The target is a carrier domain-containing protein from Acetobacteraceae.

Target sequence: MLQLAAIPSIPHLPRLRTVLCDVLGVPHAKASLDLDLAEALACDEHDRHEVVVAMDVHYGIAVRDDEVEACETIADILRLVAAKHAQERRLYN

Starting minibinder: SESEEIEKKMDVFLASLQILLEAADNGDMTKDEIIAKVEKAIDEKLGDEDEEYAPYIQKIIDAVKESDDADEAANEIFELMIDFYEELEEEEQQ

Computed backbone of the complex, before any changes:
Amino acid sequence: MLQLAAIPSIPHLPRLRTVLCDVLGVPHAKASLDLDLAEALACDEHDRHEVVVAMDVHYGIAVRDDEVEACETIADILRLVAAKHAQERRLYN
Amino acid sequence: SESEEIEKKMDVFLASLQILLEAADNGDMTKDEIIAKVEKAIDEKLGDEDEEYAPYIQKIIDAVKESDDADEAANEIFELMIDFYEELEEEEQQ
């Protein structure tokens, strides 16, 4: 067991949603994918940076702060995460 | 033009995910009810264009039918989103 290169974990979506809800301070009952991050969740720059940190810590994916800044909804974050995992899969395949 | 087509395919996956995540949270829906809601949501997104997206729709419905619960189905659909992005990257590199 000698190789230490990280292969990104494939996200288990319910866990990813739980992680995002915890970071964003959203109860699951109100965590509609269409919910606006800024208007409905009062998501600020610090919260968005916490998303960046959580994706790295839990999934080993490198999302940038400006990419999360561009997200308007939870669905946009899911698209971003899916795109990042697709990119990582190609590097290991 | 392809941007709009990509957006619609992604909307199909996301509409399905929303139904499944709600089903996972509530626990009240049967598999048949989940399938009916997913099909309705997809039809609302696609209208007359559902034949164009049939392979993706079938994969989503199969994921719901074959999964043990809504959590597993949601995860399978998210993996379909990842697969879709892989296909897009392959096409862009050619």

All structures here are modeled, and every binding effect is a prediction rather than a measurement.

The first mutant combines E89->W and Q93->W in binder helix 4, where E89 rests against target R90 and Q93 hydrogen-bonds to it. Here's what the pair does to this binder: it leaves predicted affinity about the same, so the starting design remains the current lead. W89 reaches target Q87 as well as R90, while W93 gives up the hydrogen bond. The gain and loss may cancel.

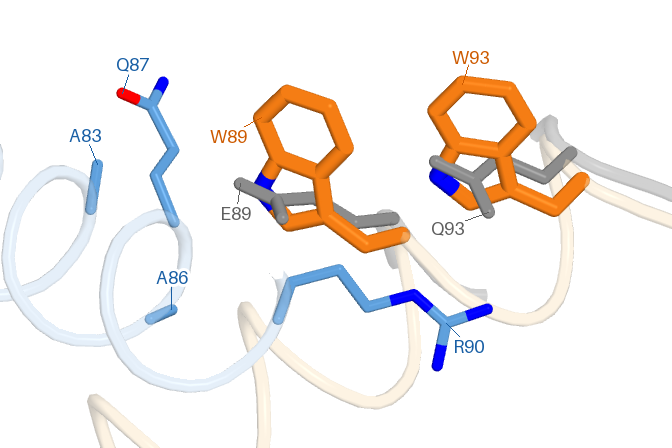
E89->W and Q93->W near target Q87 and R90, with old side chains gray, new ones orange and target residues blue. Here and below, any dashes link polar atoms that lie close in one sampled model; the discussion ignores those that don't recur across predictions.

M10->L and L17->K change binder helix 1, where M10 lies against target R79 and L17 against target L13. Under these mutations, predicted binding is far worse. The mutant has no reliably modeled pose. One plausible cause is the cost of burying a charged lysine beside a leucine.

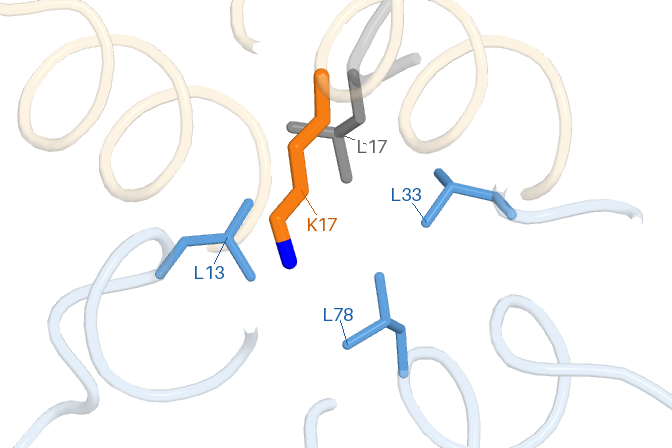
L17->K, laid onto the earlier pose, near target L13, L33 and L78.

Y85->I replaces a tyrosine touching target R79, A82 and A83, and E89->M replaces the glutamate on target R90. Our model suggests that the pair enhances recognition of the target, and this mutant becomes the current lead. I85 covers target A82, A83 and A86, while M89 spans target A86, Q87 and R90. Aliphatic side chains probably suit this alanine-rich helix face, though neither mutation is tested alone.

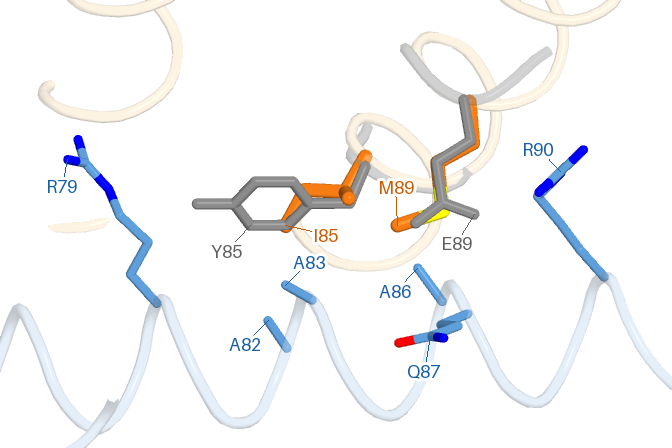
Y85->I and E89->M with target R79, A82, A83, A86, Q87 and R90.

D71->E and E79->H alter an aspartate on target P14 and a glutamate that only grazes target I10. Here's their effect: predicted affinity rises, and both join the current lead. E71 keeps the proline contact, while H79 rests on target I10 and hydrogen-bonds to the backbone of target P11. Binder E72 also gains a hydrogen bond to target H12. A closer fit along this loop likely explains the improvement.

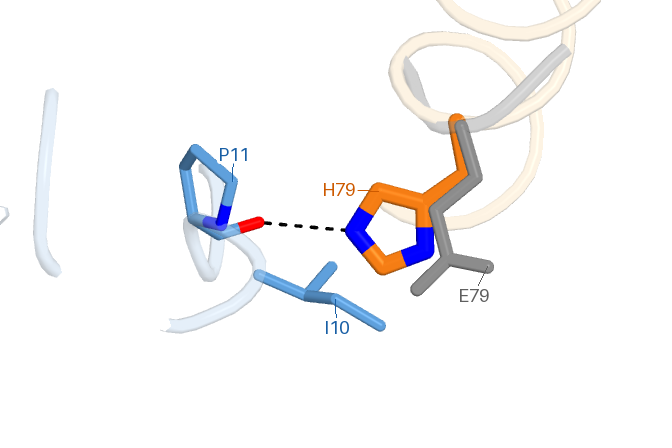
E79->H beside target I10 and P11.

E71->D shortens the side chain on target P14, and F78->M replaces a ring nestled among target P11, L13, L16, L78 and A82. With these mutations, modeled binding is far worse. M78 retains only target P11, and binder E72 and H79 lose their hydrogen bonds to the loop. D71 still touches the same proline, so poor filling of the ring's hydrophobic pocket seems the likelier cause.

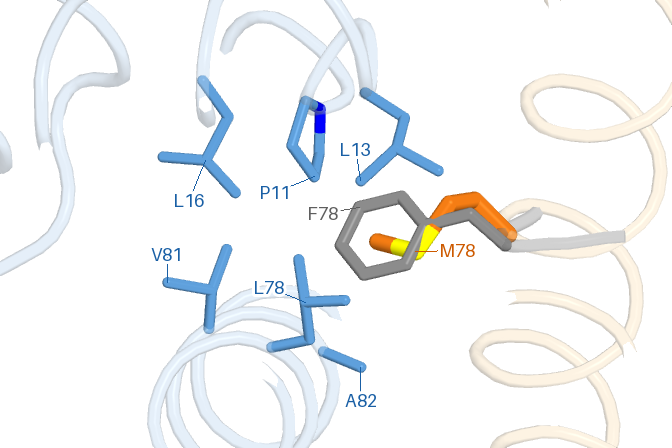
F78->M among target P11, L13, L16, L78 and A82.

H79->E removes the histidine on target I10 and P11, while I85->V trims the side chain covering target A82, A83 and A86. Our model suggests that this greatly hinders recognition. E79 trades its loop contacts for a salt bridge to target R89, and V85 no longer reaches target A82. The new charge pair apparently cannot make up for these losses.

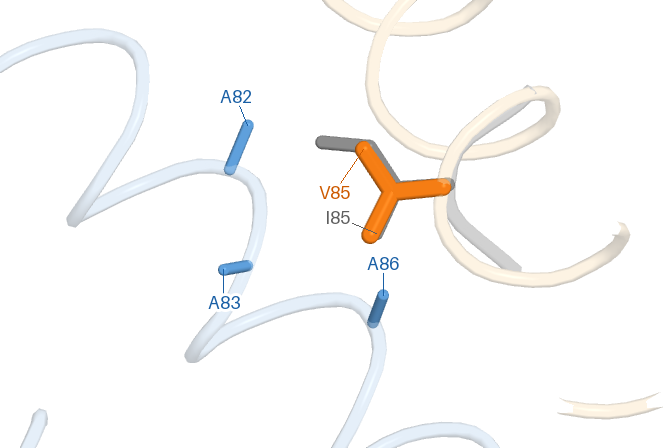
I85->V against target A82, A83 and A86.

L21->I changes a leucine on target R17 and L33, and I82->V an isoleucine on target A82, H85, A86 and R89. Here's what they do: they lower predicted affinity. Both positions keep their partners, though binder L17 loses touch with target L13. The contacts explain little, but a subtly poorer fit is possible.

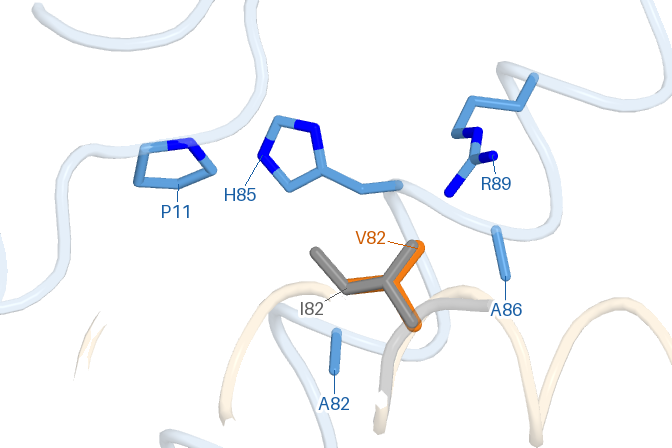
I82->V near target A82, H85, A86 and R89.

L17->N and F78->E replace the leucine on target L13 and the phenylalanine in the pocket that L13 helps line. Under this pair, computed binding is far worse. The model finds no dependable placement for the binder. An amide and a carboxylate would probably have to shed water against this hydrophobic patch with little in return.

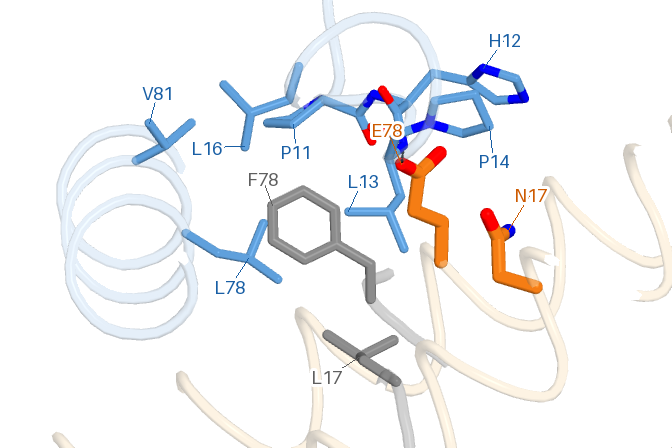
F78->E and L17->N near target P11, L13, L16 and L78.

Q18->N shortens a glutamine lying on target L33, and A36->E changes a helix 2 position with no lasting target contact. Our model suggests that the pair improves recognition, and both enter the current lead. N18 keeps the packing and adds hydrogen bonds to target S32 and the L33 backbone. E36 stays out of the interface, so the shorter amide's fit to this loop is the likelier explanation.

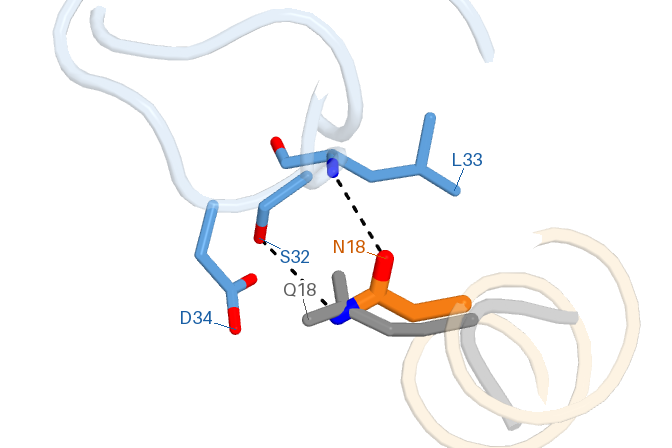
Q18->N beside target S32, L33 and D34.

M10->Q replaces the methionine on target R79, and F78->V the ring between target P11, L13, L16, L78 and A82. Here's the result for this binder: predicted affinity falls sharply. Q10 still lies against the arginine, but V78 reaches only target P11, and binder N75 loses its packing with target L13 and P14. As with methionine at 78, the pocket appears underfilled.

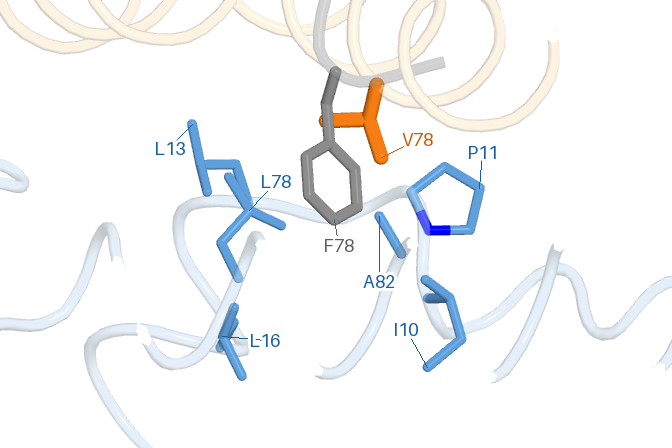
F78->V among target P11, L13, L16, L78 and A82.

N18->F replaces the asparagine bonded to target S32 and L33, and A74->W an alanine just brushing target L13. Under these mutations, binding is predicted to be far worse. F18 touches target S32, L33, I74 and A75 without the hydrogen bonds, and W74 meets target P11, L13 and L16. Binder L17 loses target L13 and binder L21 loses target L33, suggesting that the bulky rings disturb the existing fit.

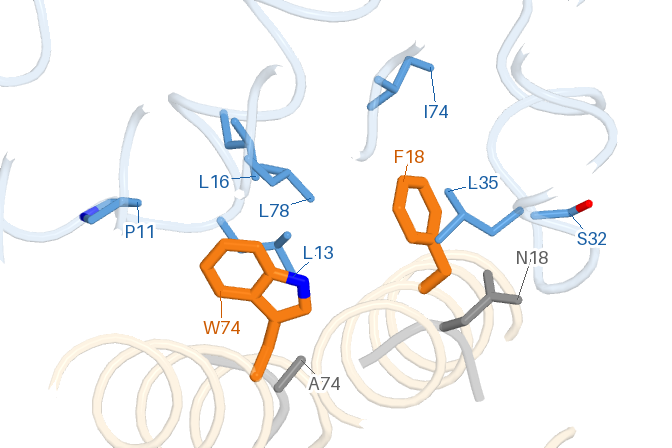
N18->F and A74->W near target P11, L13, L16, S32 and I74.

E7->Y and Q93->M change a glutamate salt-bridged to target R79 and a glutamine hydrogen-bonded to target R90. Our model suggests that they hinder recognition. Y7 lies against R79 and makes a backbone hydrogen bond with it, while M93 hardly meets R90. Since Q93->W also drops that bond with no net penalty in its mutant, the lost salt bridge may matter more.

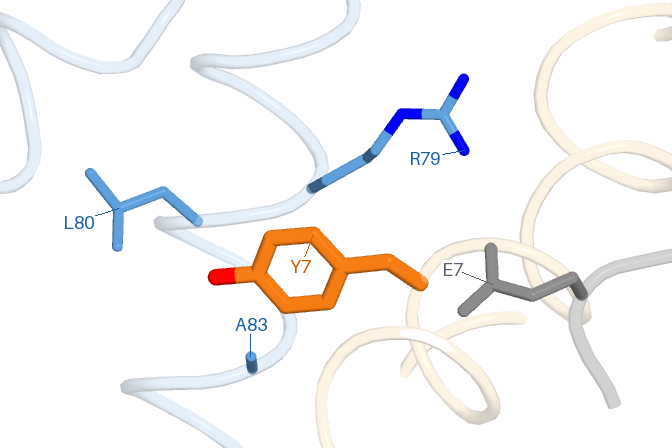
E7->Y near target R79, L80 and A83, with the old binder laid onto the new pose.

A74->Y enlarges the alanine at the edge of target L13, and I85->V shortens the isoleucine over target A82, A83 and A86. Here's what the combination does: it greatly lowers predicted affinity. Y74 contacts target H12, L13 and P14 and bonds to the L13 backbone, but binder E71, E72 and N75 each lose contacts there. V85 again misses target A82. Crowding at the loop and a gap at the helix may both contribute.

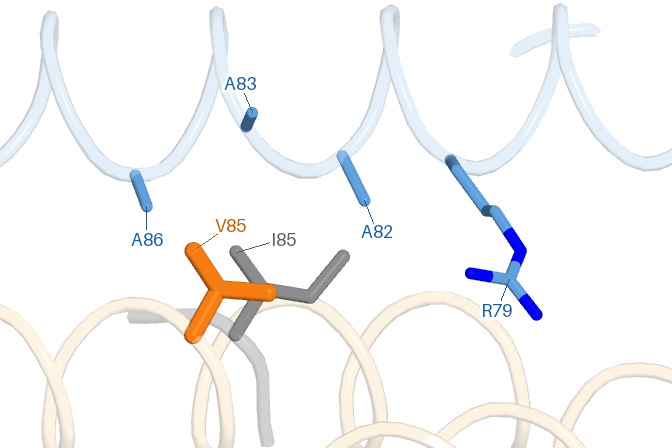
I85->V with target R79, A82, A83 and A86.

N18->Q lengthens the amide bonded to target S32 and L33, while E90->R reverses a charge that scarcely reaches target R90. With this pair, modeled binding is worse. Q18 keeps the packing but loses the hydrogen bonds, and the new arginine stays peripheral. This supports the idea that asparagine has the better reach for this loop, though charge repulsion could also contribute.

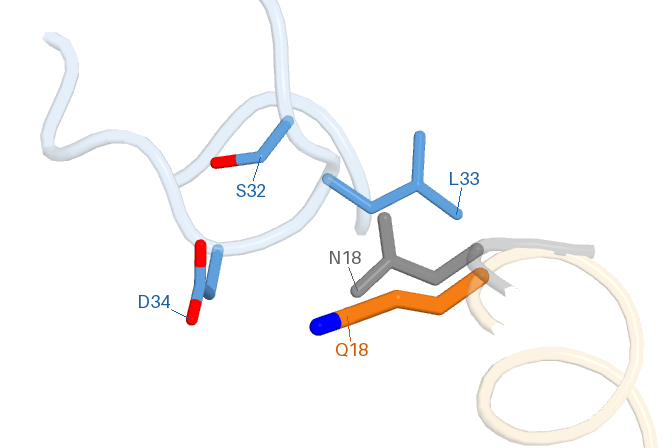
N18->Q beside target S32, L33 and D34.

E72->M replaces the glutamate hydrogen-bonded to target H12, and E86->Q one that pairs with target R89 and leans on target R90. Our model suggests that these mutations weaken recognition. M72 only skims the histidine, and Q86 touches and hydrogen-bonds to R89 without a salt bridge. Neutral side chains probably complement these basic residues less well.

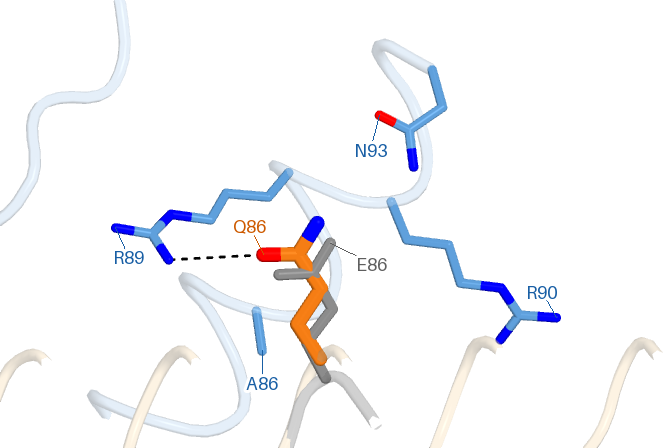
E86->Q near target A86, R89, R90 and N93.

E71->R and I85->F change the glutamate on target P14 and the isoleucine on target A82, A83 and A86. Under these mutations, predicted binding is far worse. The binder adopts another pose, with R71 making no stable contact and F85 among target L16, M55, Y59, L78, V81 and A82. Tyrosine at 85 fits the starting pose, so ring size alone is an unlikely explanation, and the charge reversal may share the blame.

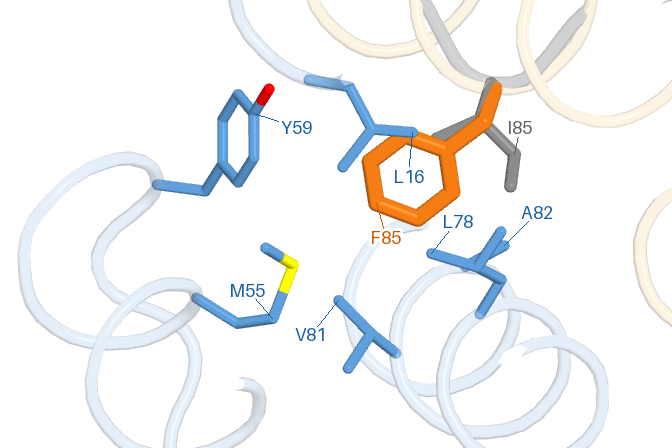
I85->F among target L16, M55, Y59 and V81, with the old binder laid onto the new pose.

L21->K replaces the leucine on target R17 and L33, and E90->D shortens a glutamate at the fringe of target R90. Here's what they do to this binder: expected affinity drops steeply. The pose changes, leaving K21 in marginal contact with target L41 and D90 without a steady partner. Lysine likely suits neither the hydrophobic surface nor the positive charge at its original site.

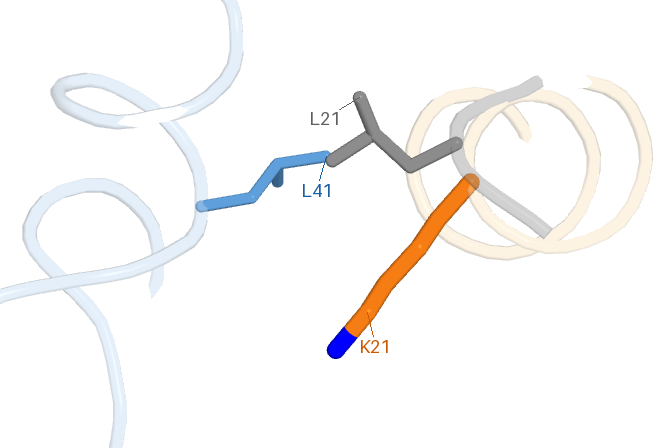
L21->K near target L41, with the old binder laid onto the new pose.

The best design overall carries Q18->N, A36->E, D71->E, E79->H, Y85->I and E89->M, and is predicted to bind far better than the start.

Final sequence: SESEEIEKKMDVFLASLNILLEAADNGDMTKDEIIEKVEKAIDEKLGDEDEEYAPYIQKIIDAVKESDDAEEAANEIFHLMIDFIEELMEEEQQ

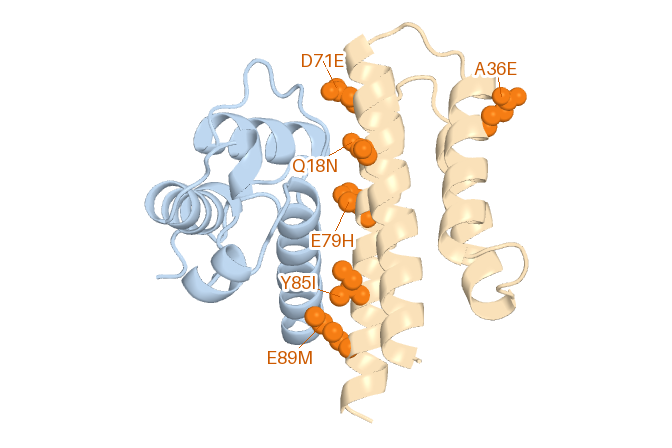
The final complex, with the target pale blue, the binder pale orange and side chains that differ from the start as orange spheres.

The predictions favor a binder with a hydrophobic center on helices 1 and 4, although paired mutations leave individual contributions uncertain. Binder F78 fills the pocket around target L13, L16 and L78, with leucines at binder 17 and 21 alongside and a small alanine at 74. Isoleucines at binder 82 and 85 and methionine at 89 cover the target's alanine-rich helix.

Around this center, the predictions favor polar side chains that reach the target's loops: binder N18 for target S32 and L33, and binder E71, E72, N75 and H79 for target I10 through P14. Acidic binder E7, D25, D83 and E86 pair with target R79, R17 and R89.

They disfavor replacing the ring at binder 78, putting polar or charged residues at 17 or 21, adding bulk at 18 or 74, shrinking 82 or 85 to valine, and removing the negative charges at the rim. Extra contacts appear to help little when they displace ones that already fit.